Mutating a nanobody against a DUF6197 family protein

Our target is a DUF6197 family protein from Mycolicibacterium phlei: MTMQIPSALQVLEAASEILSDPARWHQGNYYSDDGEAYCSIGAIKKACRDMGCPAYWRTHADDLLREVLMEMYPDLDVPDVDHVSIAAWNDAPERLHEEVVAVFEKARALAAERGM

We start from this nanobody, numbered sequentially along its chain: QVQLVESGGGLVQAGGSLRLSCAASGRTFDVDAMGWFRQAQGKEREFVATIRFSRGRTYYTNSVKGRFTISRDDATNTVYLQMNSLKPEDTAIYYCAAREDADNGDYDDEGKYNYWGQGTQVTVSS

Here is the predicted structure of the unmutated complex.
């Protein structure tokens, strides 16, 4: 199969759908031990793999999520998107599933606004 | 499941240059960063440089900044370390390493790297 690079919006939409069920949201590794739940970056990787694009960084979906995290969580106090850890944010003990849903909604809106 | 093969080591005079290559094969789709560590005889293995695949950001230990350049050829899954202005203290076995999770930083922590090559000797004569 010839690989096509999906848009950031397509990836973020698929990842949002995966994470919409709190039972499919995971803290810790990219994937739960039984392979049925995903952390926020794991869901992006899963969505890209499902679309035939295992090189998820080519979609820039993760970069848009990092931008949203910088805006919504100024306490991260990072100098730029390259220093945002999606995994560390996801795994914070105070992190709520509704926060994960909210950041993906905003990332999807950003992707749509930019035509990505 | 990821194999790393280093090449390009050898003997070089102080002030000279070498280019190391590391080719990755196998299940490379989960590899998020690749880098280099080195171990001189009688010393602990130390971080040299890493390139993060997302955005292509590079990280170096202070002693090599301005002399070494890490780069990647995405088409061939190959990472390079261009080493210029080599000094005798750069003499070491250089190891290629790859990690699945580059999102958590700590690029100088060898425990974060999942896959390792066999190493290539670099010897810098005075």
């Amino acid at each position: 199969m010839t690989m096509q690079i999906p848009s950031a919006l397509q990836v973020l939409e698929a990842a949002s759908e995966i994470l919409s069920d709190p039972a499919r949201w995971h803290q810790g590794n990219y994937y739960s031990d039984d392979g049925e739940a995903y952390c926020s970056i794991g869901a992006i990787k899963k969505a890209c793999r499902d679309m035939g694009c295992p090189a998820y960084w080519r979609t820039h979906a993760d970069d848009l999520l990092r931008e949203v995290l910088m805006e919504m969580y100024p306490d991260l106090d990072v100098p730029d998107v390259d220093h945002v850890s999606i995994a560390a944010w996801n795994d914070a003990p105070e992190r709520l599933h509704e926060e994960v849903v909210a950041v993906f909604e905003k990332a999807r809106a950003l992707a749509a606004e930019r035509g990505m | 499941q990821v194999q790393l093969v280093e090449s390009g080591g050898g003997l070089v005079q102080a002030g000279g240059s070498l280019r190391l290559s590391c080719a990755a094969s196998g299940r490379t789709f989960d590899v998020d960063a690749m880098g280099w560590f080195r171990q001189a005889q009688g010393k602990e293995r130390e971080f040299v440089a890493t390139i993060r695949f997302s955005r292509g950001r590079t990280y170096y230990t202070n002693s090599v900044k301005g002399r070494f350049t890490i780069s990647r050829d995405d088409a061939t899954n190959t990472v390079y370390l261009q080493m210029n202005s080599l000094k005798p203290e750069d003499t070491a076995i250089y190891y290629c390493a790859a990690r699945e999770d580059a999102d958590n930083g700590d690029y100088d922590d060898e425990g974060k790297y999942n896959y390792w090559g066999q190493g290539t000797q670099v010897t810098v004569s005075s």

Every structure and change in binding here is a computer prediction, with nothing measured in the lab.

Our first variant changes Thr28 to Ile and Val31 to Thr in CDR1, and Gly105 to Pro and Asp108 to Pro in CDR3. The starting design cannot be placed reliably, so its contacts are unknown. If tested, this variant should come out ahead of it. Only Thr31 grazes the target, at Trp57. The prolines may stiffen CDR3, but we cannot credit any one mutation. All four carry forward as our baseline.

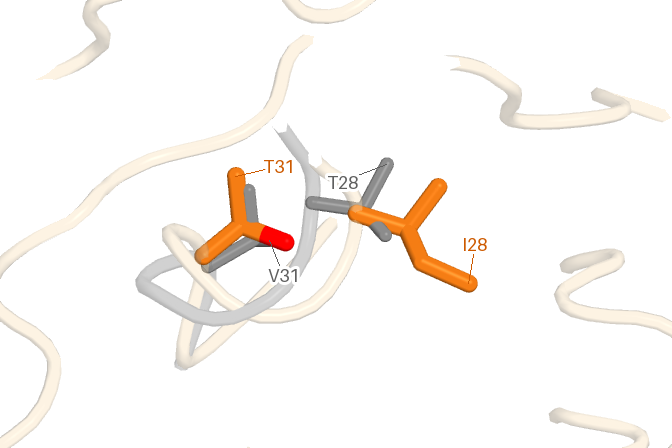
Val31 to Thr and Thr28 to Ile, with old side chains gray and new ones orange; target residues, blue elsewhere, are too distant to appear. Here and below, any dashes link polar atoms that lie close in one sampled model; the text follows the consensus of the predictions, so the two can differ.

Now take Phe29 to Val in CDR1. The phenylalanine rests against the target's Met3, Pro54, Ala55 and Trp57. This variant is predicted to be a weaker binder than the baseline. It has no dependable placement, probably because valine is too short to span that nonpolar patch.

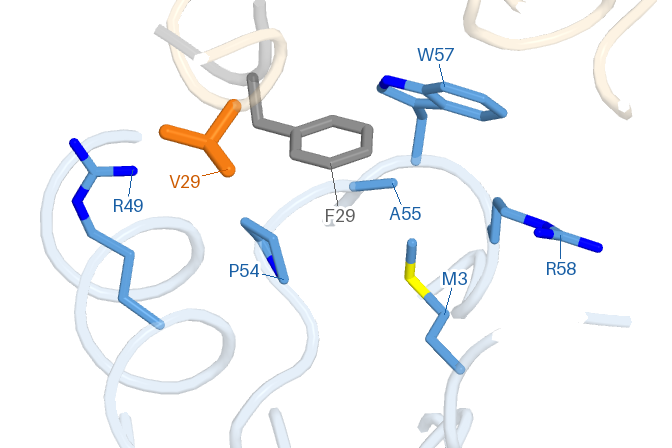
Phe29 to Val, near the target's Met3, Pro54, Ala55 and Trp57.

Next comes Asn104 to Arg in CDR3, where the asparagine hydrogen-bonds to the target's Ser85. With this mutation included, the nanobody is expected to outbind the baseline by a wide margin. Arginine lies against the target's Ala87 and forms a salt bridge with its Asp91, so length and positive charge likely both help. The binder's Asp30 also gains a salt bridge to target Arg49, and its Asp103 engages target Tyr30, while its Glu100 and Asp101 give up hydrogen bonds. Arg104 joins the baseline.

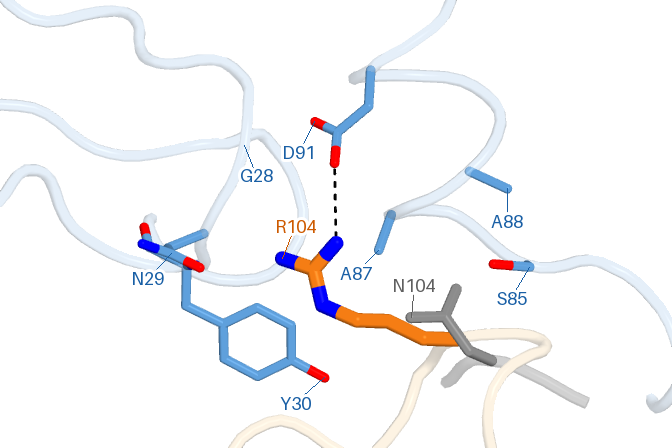
Asn104 to Arg, near the target's Ser85, Ala87 and Asp91.

Consider Asp101 to Ile, at a CDR3 residue that leans on the target's Tyr30. Against the baseline, the prediction is much weaker binding. No clear binding mode emerges; perhaps a branched, nonpolar side chain upsets the shape of this loop.

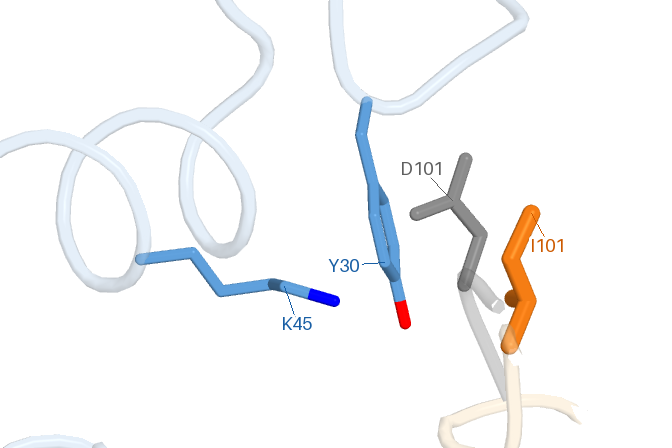
Asp101 to Ile, near the target's Tyr30 and Lys45.

In CDR2 we have Ser54 to Gln, where the serine hydrogen-bonds to the target's Asp62. If tested, it should fall far behind the baseline. Glutamine keeps that bond and touches target Trp57, but the binder's Phe29 loses much of its packing. The longer side chain may nudge the nanobody out of position.

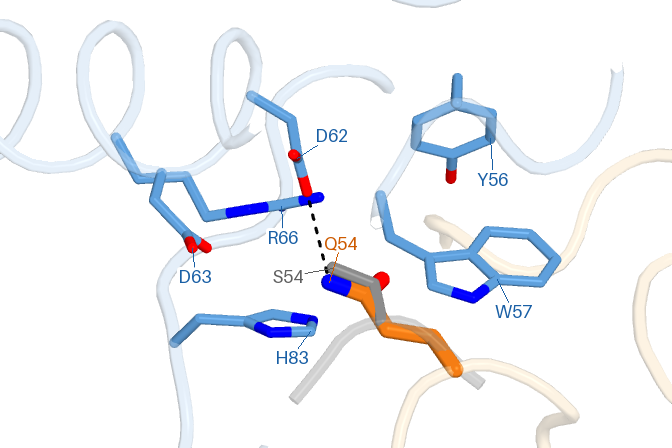
Ser54 to Gln, near the target's Trp57, Asp62 and Asp63.

Asp30 to Leu replaces the CDR1 acid paired with the target's Arg49. This variant is modelled as a far weaker binder than the baseline. Leucine merely brushes target Lys45, and the binder's Phe29 leaves target Met3, Ala55 and Trp57. The salt bridge plausibly helps seat the neighbouring ring.

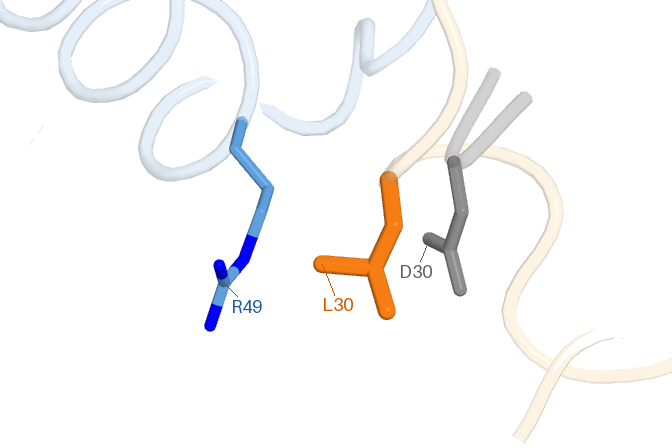
Asp30 to Leu, near the target's Arg49.

Now Asp103 to Glu, in CDR3. The aspartate pairs with the target's Arg66, hydrogen-bonds to the backbone of its Ile86 and Ala87, and nestles against its Tyr30, Ser85 and Ile86. Its own backbone bonds to target Tyr30 and Ser85. As long as glutamate is there, the binder is expected to underperform the baseline. The salt bridge survives, but those hydrogen bonds give way to one with target Tyr56. Apparently length matters here as well as charge.

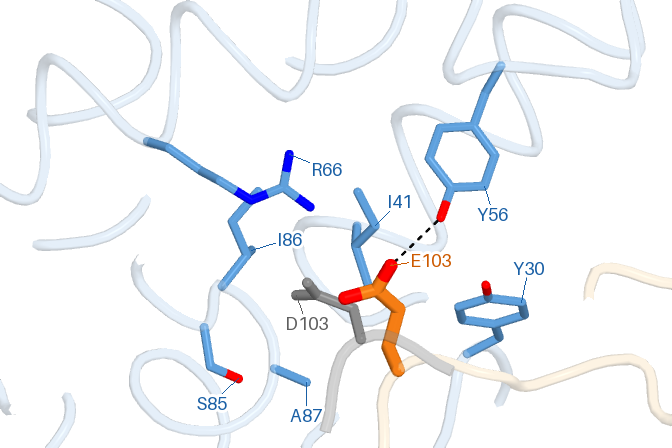
Asp103 to Glu, near the target's Tyr30, Tyr56, Arg66 and Ile86.

Here we combine Asp32 to Ser, Arg57 to Tyr, Asp103 to Ser and Pro105 to Arg. In CDR1, Asp32 pairs with target Lys45 and both hydrogen-bonds to and rests on target Tyr56. In CDR2, Arg57 lies against target Asp82 and His83. Asp103 holds the network we just saw, and Pro105 skims target Ser85 and Ala88. Predicted binding versus the baseline: much weaker. The complex is too uncertain to read, and we cannot apportion the blame.

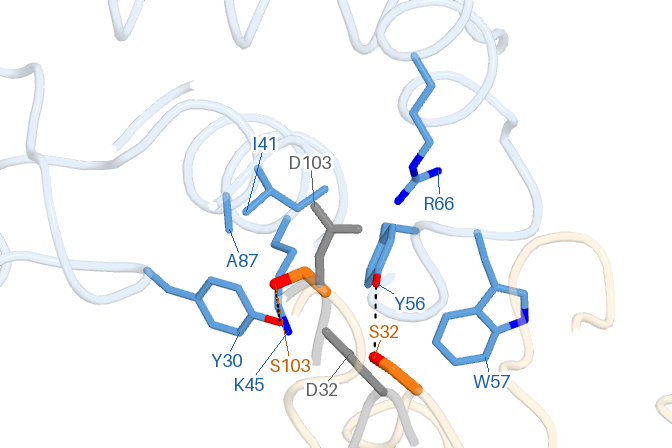
Asp103 to Ser and Asp32 to Ser, near the target's Tyr30, Lys45, Tyr56 and Arg66.

Another combination is Phe29 to Tyr, Asp32 to Trp, Arg57 to Tyr and Arg104 to Ser. The original residues meet the target around Pro54, Tyr56, His83 and Asp91, respectively. If tested, this variant should land far behind the baseline. It finds no convincing position. Added bulk and lost charge pairs could both contribute.

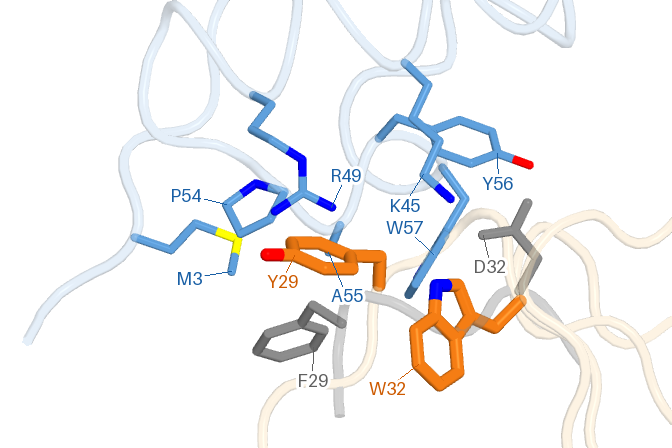
Phe29 to Tyr and Asp32 to Trp, laid onto the baseline's pose near the target's Pro54, Tyr56 and Trp57.

Asp32 to Phe changes just the residue that engages the target's Lys45 and Tyr56. This variant is computed to bind far less well than the baseline. Its placement is unresolved, but a large nonpolar ring presumably fits badly where a small acid made polar contacts.

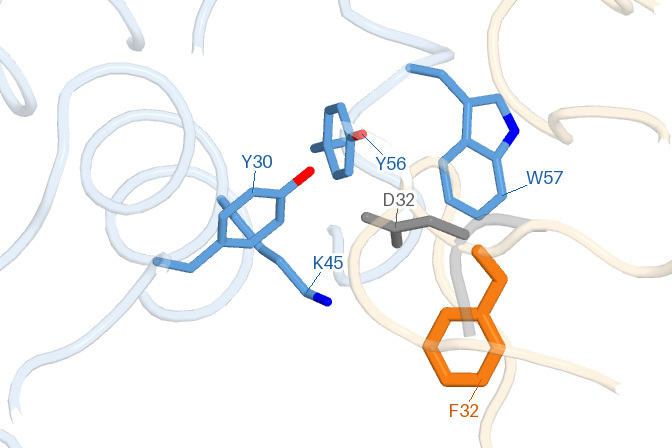
Asp32 to Phe, laid onto the baseline's pose near the target's Lys45 and Tyr56.

Now take Asp32 to Trp, Phe53 to Val, Asp103 to Gln and Arg104 to Tyr together. Phe53, in CDR2, sits on target Trp57, while the others pair with target Lys45, Arg66 and Asp91. With these mutations, the binder is predicted to underperform the baseline badly. We get no trustworthy complex. Removing so many charged partners is a plausible cause, though no mutation is isolated.

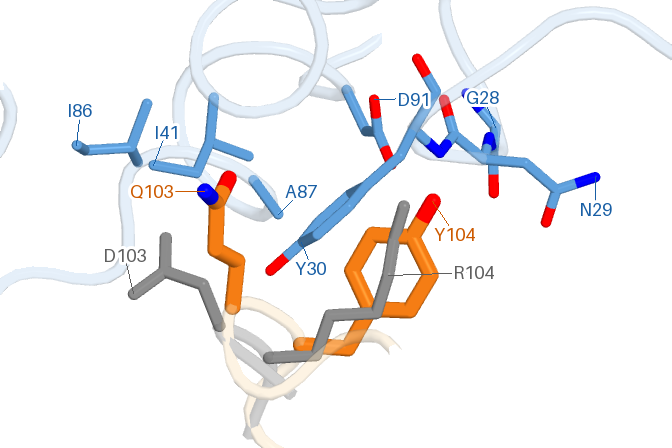
Asp103 to Gln and Arg104 to Tyr, laid onto the baseline's pose near the target's Tyr30, Ala87 and Asp91.

Phe29 to Ser returns us to the ring covering the target's Met3, Pro54, Ala55 and Trp57. Set against the baseline, its expected binding is far weaker. Of that patch, serine reaches only Pro54. Together with valine, this suggests that the site needs a large hydrophobic side chain.

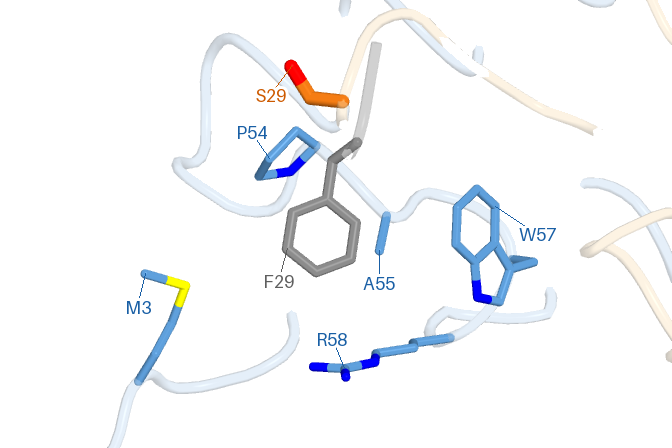
Phe29 to Ser, near the target's Met3, Pro54, Ala55 and Trp57.

Next is Asp103 to Ser alone, replacing the acid that links the target's Arg66 with its backbone at Ile86 and Ala87. If tested, it should come out behind the baseline. Serine retains only the packing against target Tyr30, likely because a short, neutral hydroxyl cannot stand in for a carboxylate.

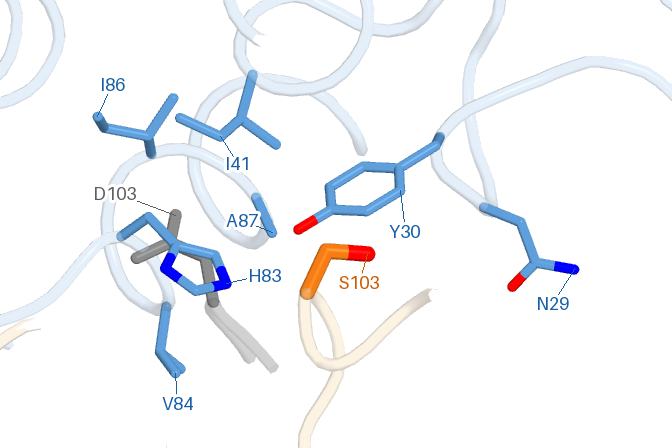
Asp103 to Ser, near the target's Tyr30, Ile86 and Ala87.

Asp32 to Ala trims the side chain facing the target's Lys45 and Tyr56. This variant is predicted to be a much poorer binder than the baseline. Alanine still touches Tyr56, but the hydrogen bond and salt bridge are gone, and some CDR2 contacts shift. Since small and large nonpolar residues both fare badly, polar bonding probably matters here.

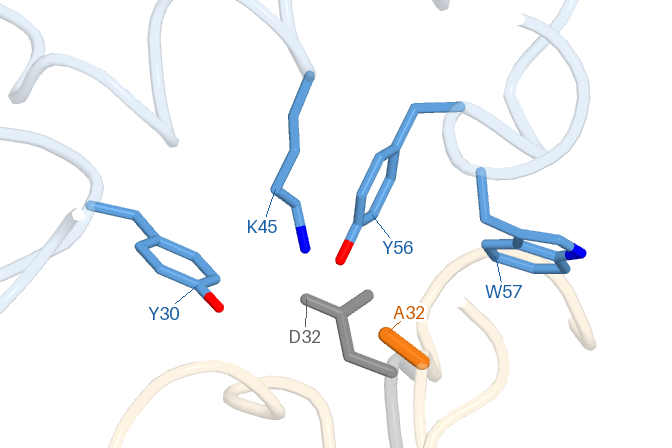
Asp32 to Ala, near the target's Lys45, Tyr56 and Trp57.

Asp103 to Thr puts a branched alcohol in place of the acid bonded to the target's Arg66, Ile86 and Ala87. As long as it carries this mutation, the binder is expected to fall well short of the baseline. Threonine touches target Tyr30 and Ile41 but makes none of aspartate's polar bonds. That loss likely hurts, though the contacts do not explain why it fares worse than serine.

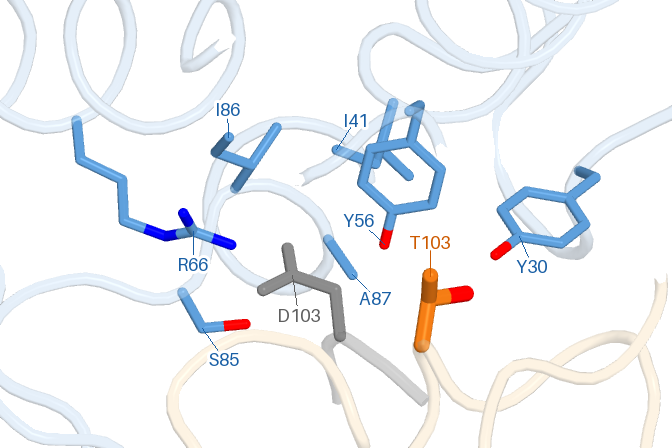
Asp103 to Thr, near the target's Tyr30, Ile41 and Arg66.

Phe53 to Leu swaps the CDR2 ring lying on the target's Trp57 for an aliphatic group. Modelled binding versus the baseline: much weaker. Leucine still meets Trp57, and the binder's Arg55 loses touch with target Val81, which hardly explains so large a drop. Contact between two aromatic rings may be what counts.

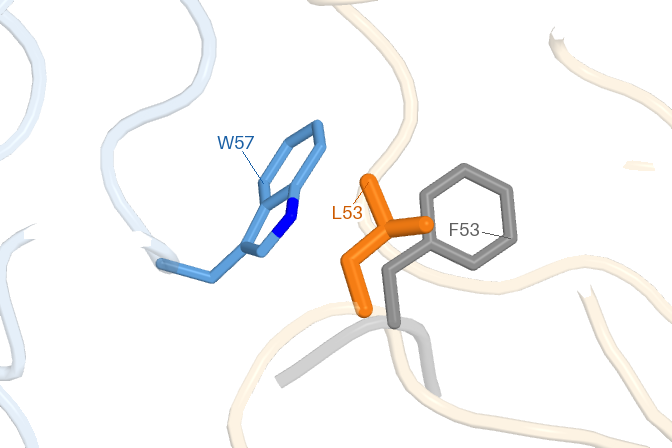
Phe53 to Leu, near the target's Trp57.

Consider Phe29 to Ile, Asp32 to Gly, Asp101 to Asn and Ala102 to Trp. Phe29 covers the target's Pro54 patch, Asp32 engages its Lys45 and Tyr56, and the two CDR3 residues contact its Tyr30. If tested, this variant should trail the baseline by a long way. It cannot be positioned with any certainty. Losing Phe29 and Asp32 may be enough, judging from the single mutations, but the effects are entangled.

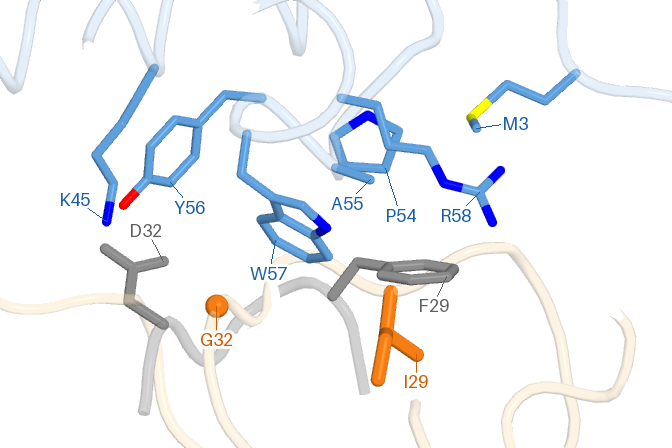
Phe29 to Ile and Asp32 to Gly, near the target's Lys45, Pro54, Tyr56 and Trp57.

Ala102 to Gly removes a methyl group from a CDR3 residue whose backbone hydrogen-bonds to the target's Tyr30. This variant is predicted to be a far stronger binder than the baseline. The backbone bond remains, while the binder's Asp32 gains packing against target Trp57 and loses its salt bridge to target Lys45. These contacts do not clearly explain the gain; glycine may let the loop settle with less strain. We keep it.

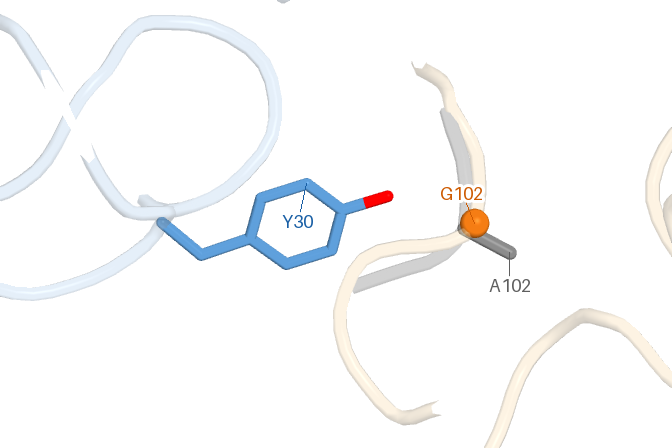
Ala102 to Gly, near the target's Tyr30.

That gives us the best design overall, predicted to bind far better than the start. It carries Thr28 to Ile, Val31 to Thr, Ala102 to Gly, Asn104 to Arg, Gly105 to Pro and Asp108 to Pro: QVQLVESGGGLVQAGGSLRLSCAASGRIFDTDAMGWFRQAQGKEREFVATIRFSRGRTYYTNSVKGRFTISRDDATNTVYLQMNSLKPEDTAIYYCAAREDGDRPDYPDEGKYNYWGQGTQVTVSS

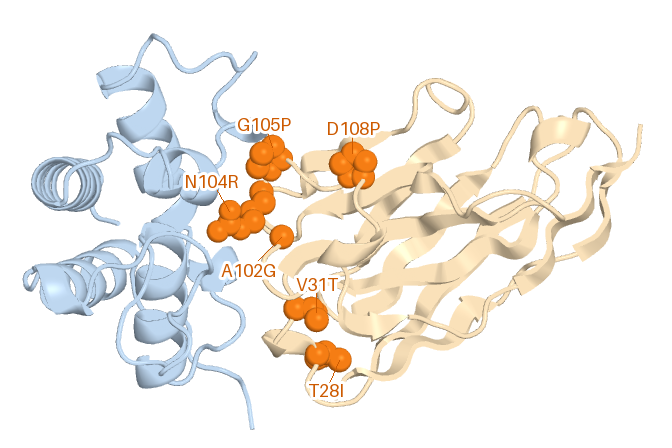
The final complex, with the target pale blue, the binder pale orange and the mutated side chains as orange spheres.

So what does this target want? In CDR3, the predictions favor a tiny Gly102 beside the target's Tyr30, a short acidic Asp103 linking its Arg66 with its backbone at Ile86 and Ala87, and a long basic Arg104 reaching its Asp91. In the other loops they favor aromatic rings, Phe29 and Phe53, around the target's Trp57, with Asp30 paired to its Arg49, Asp32 hydrogen-bonded to its Tyr30 and Tyr56, and a small polar Ser54 facing its Asp62 and Asp63.

They argue against shrinking either ring, lengthening the binder's Ser54, or putting nonpolar residues in place of its Asp30, Asp32 or Asp101. Even a conservative mutation can cost predicted binding: at the binder's Asp103, the preference seems to be for a negative charge at just that reach.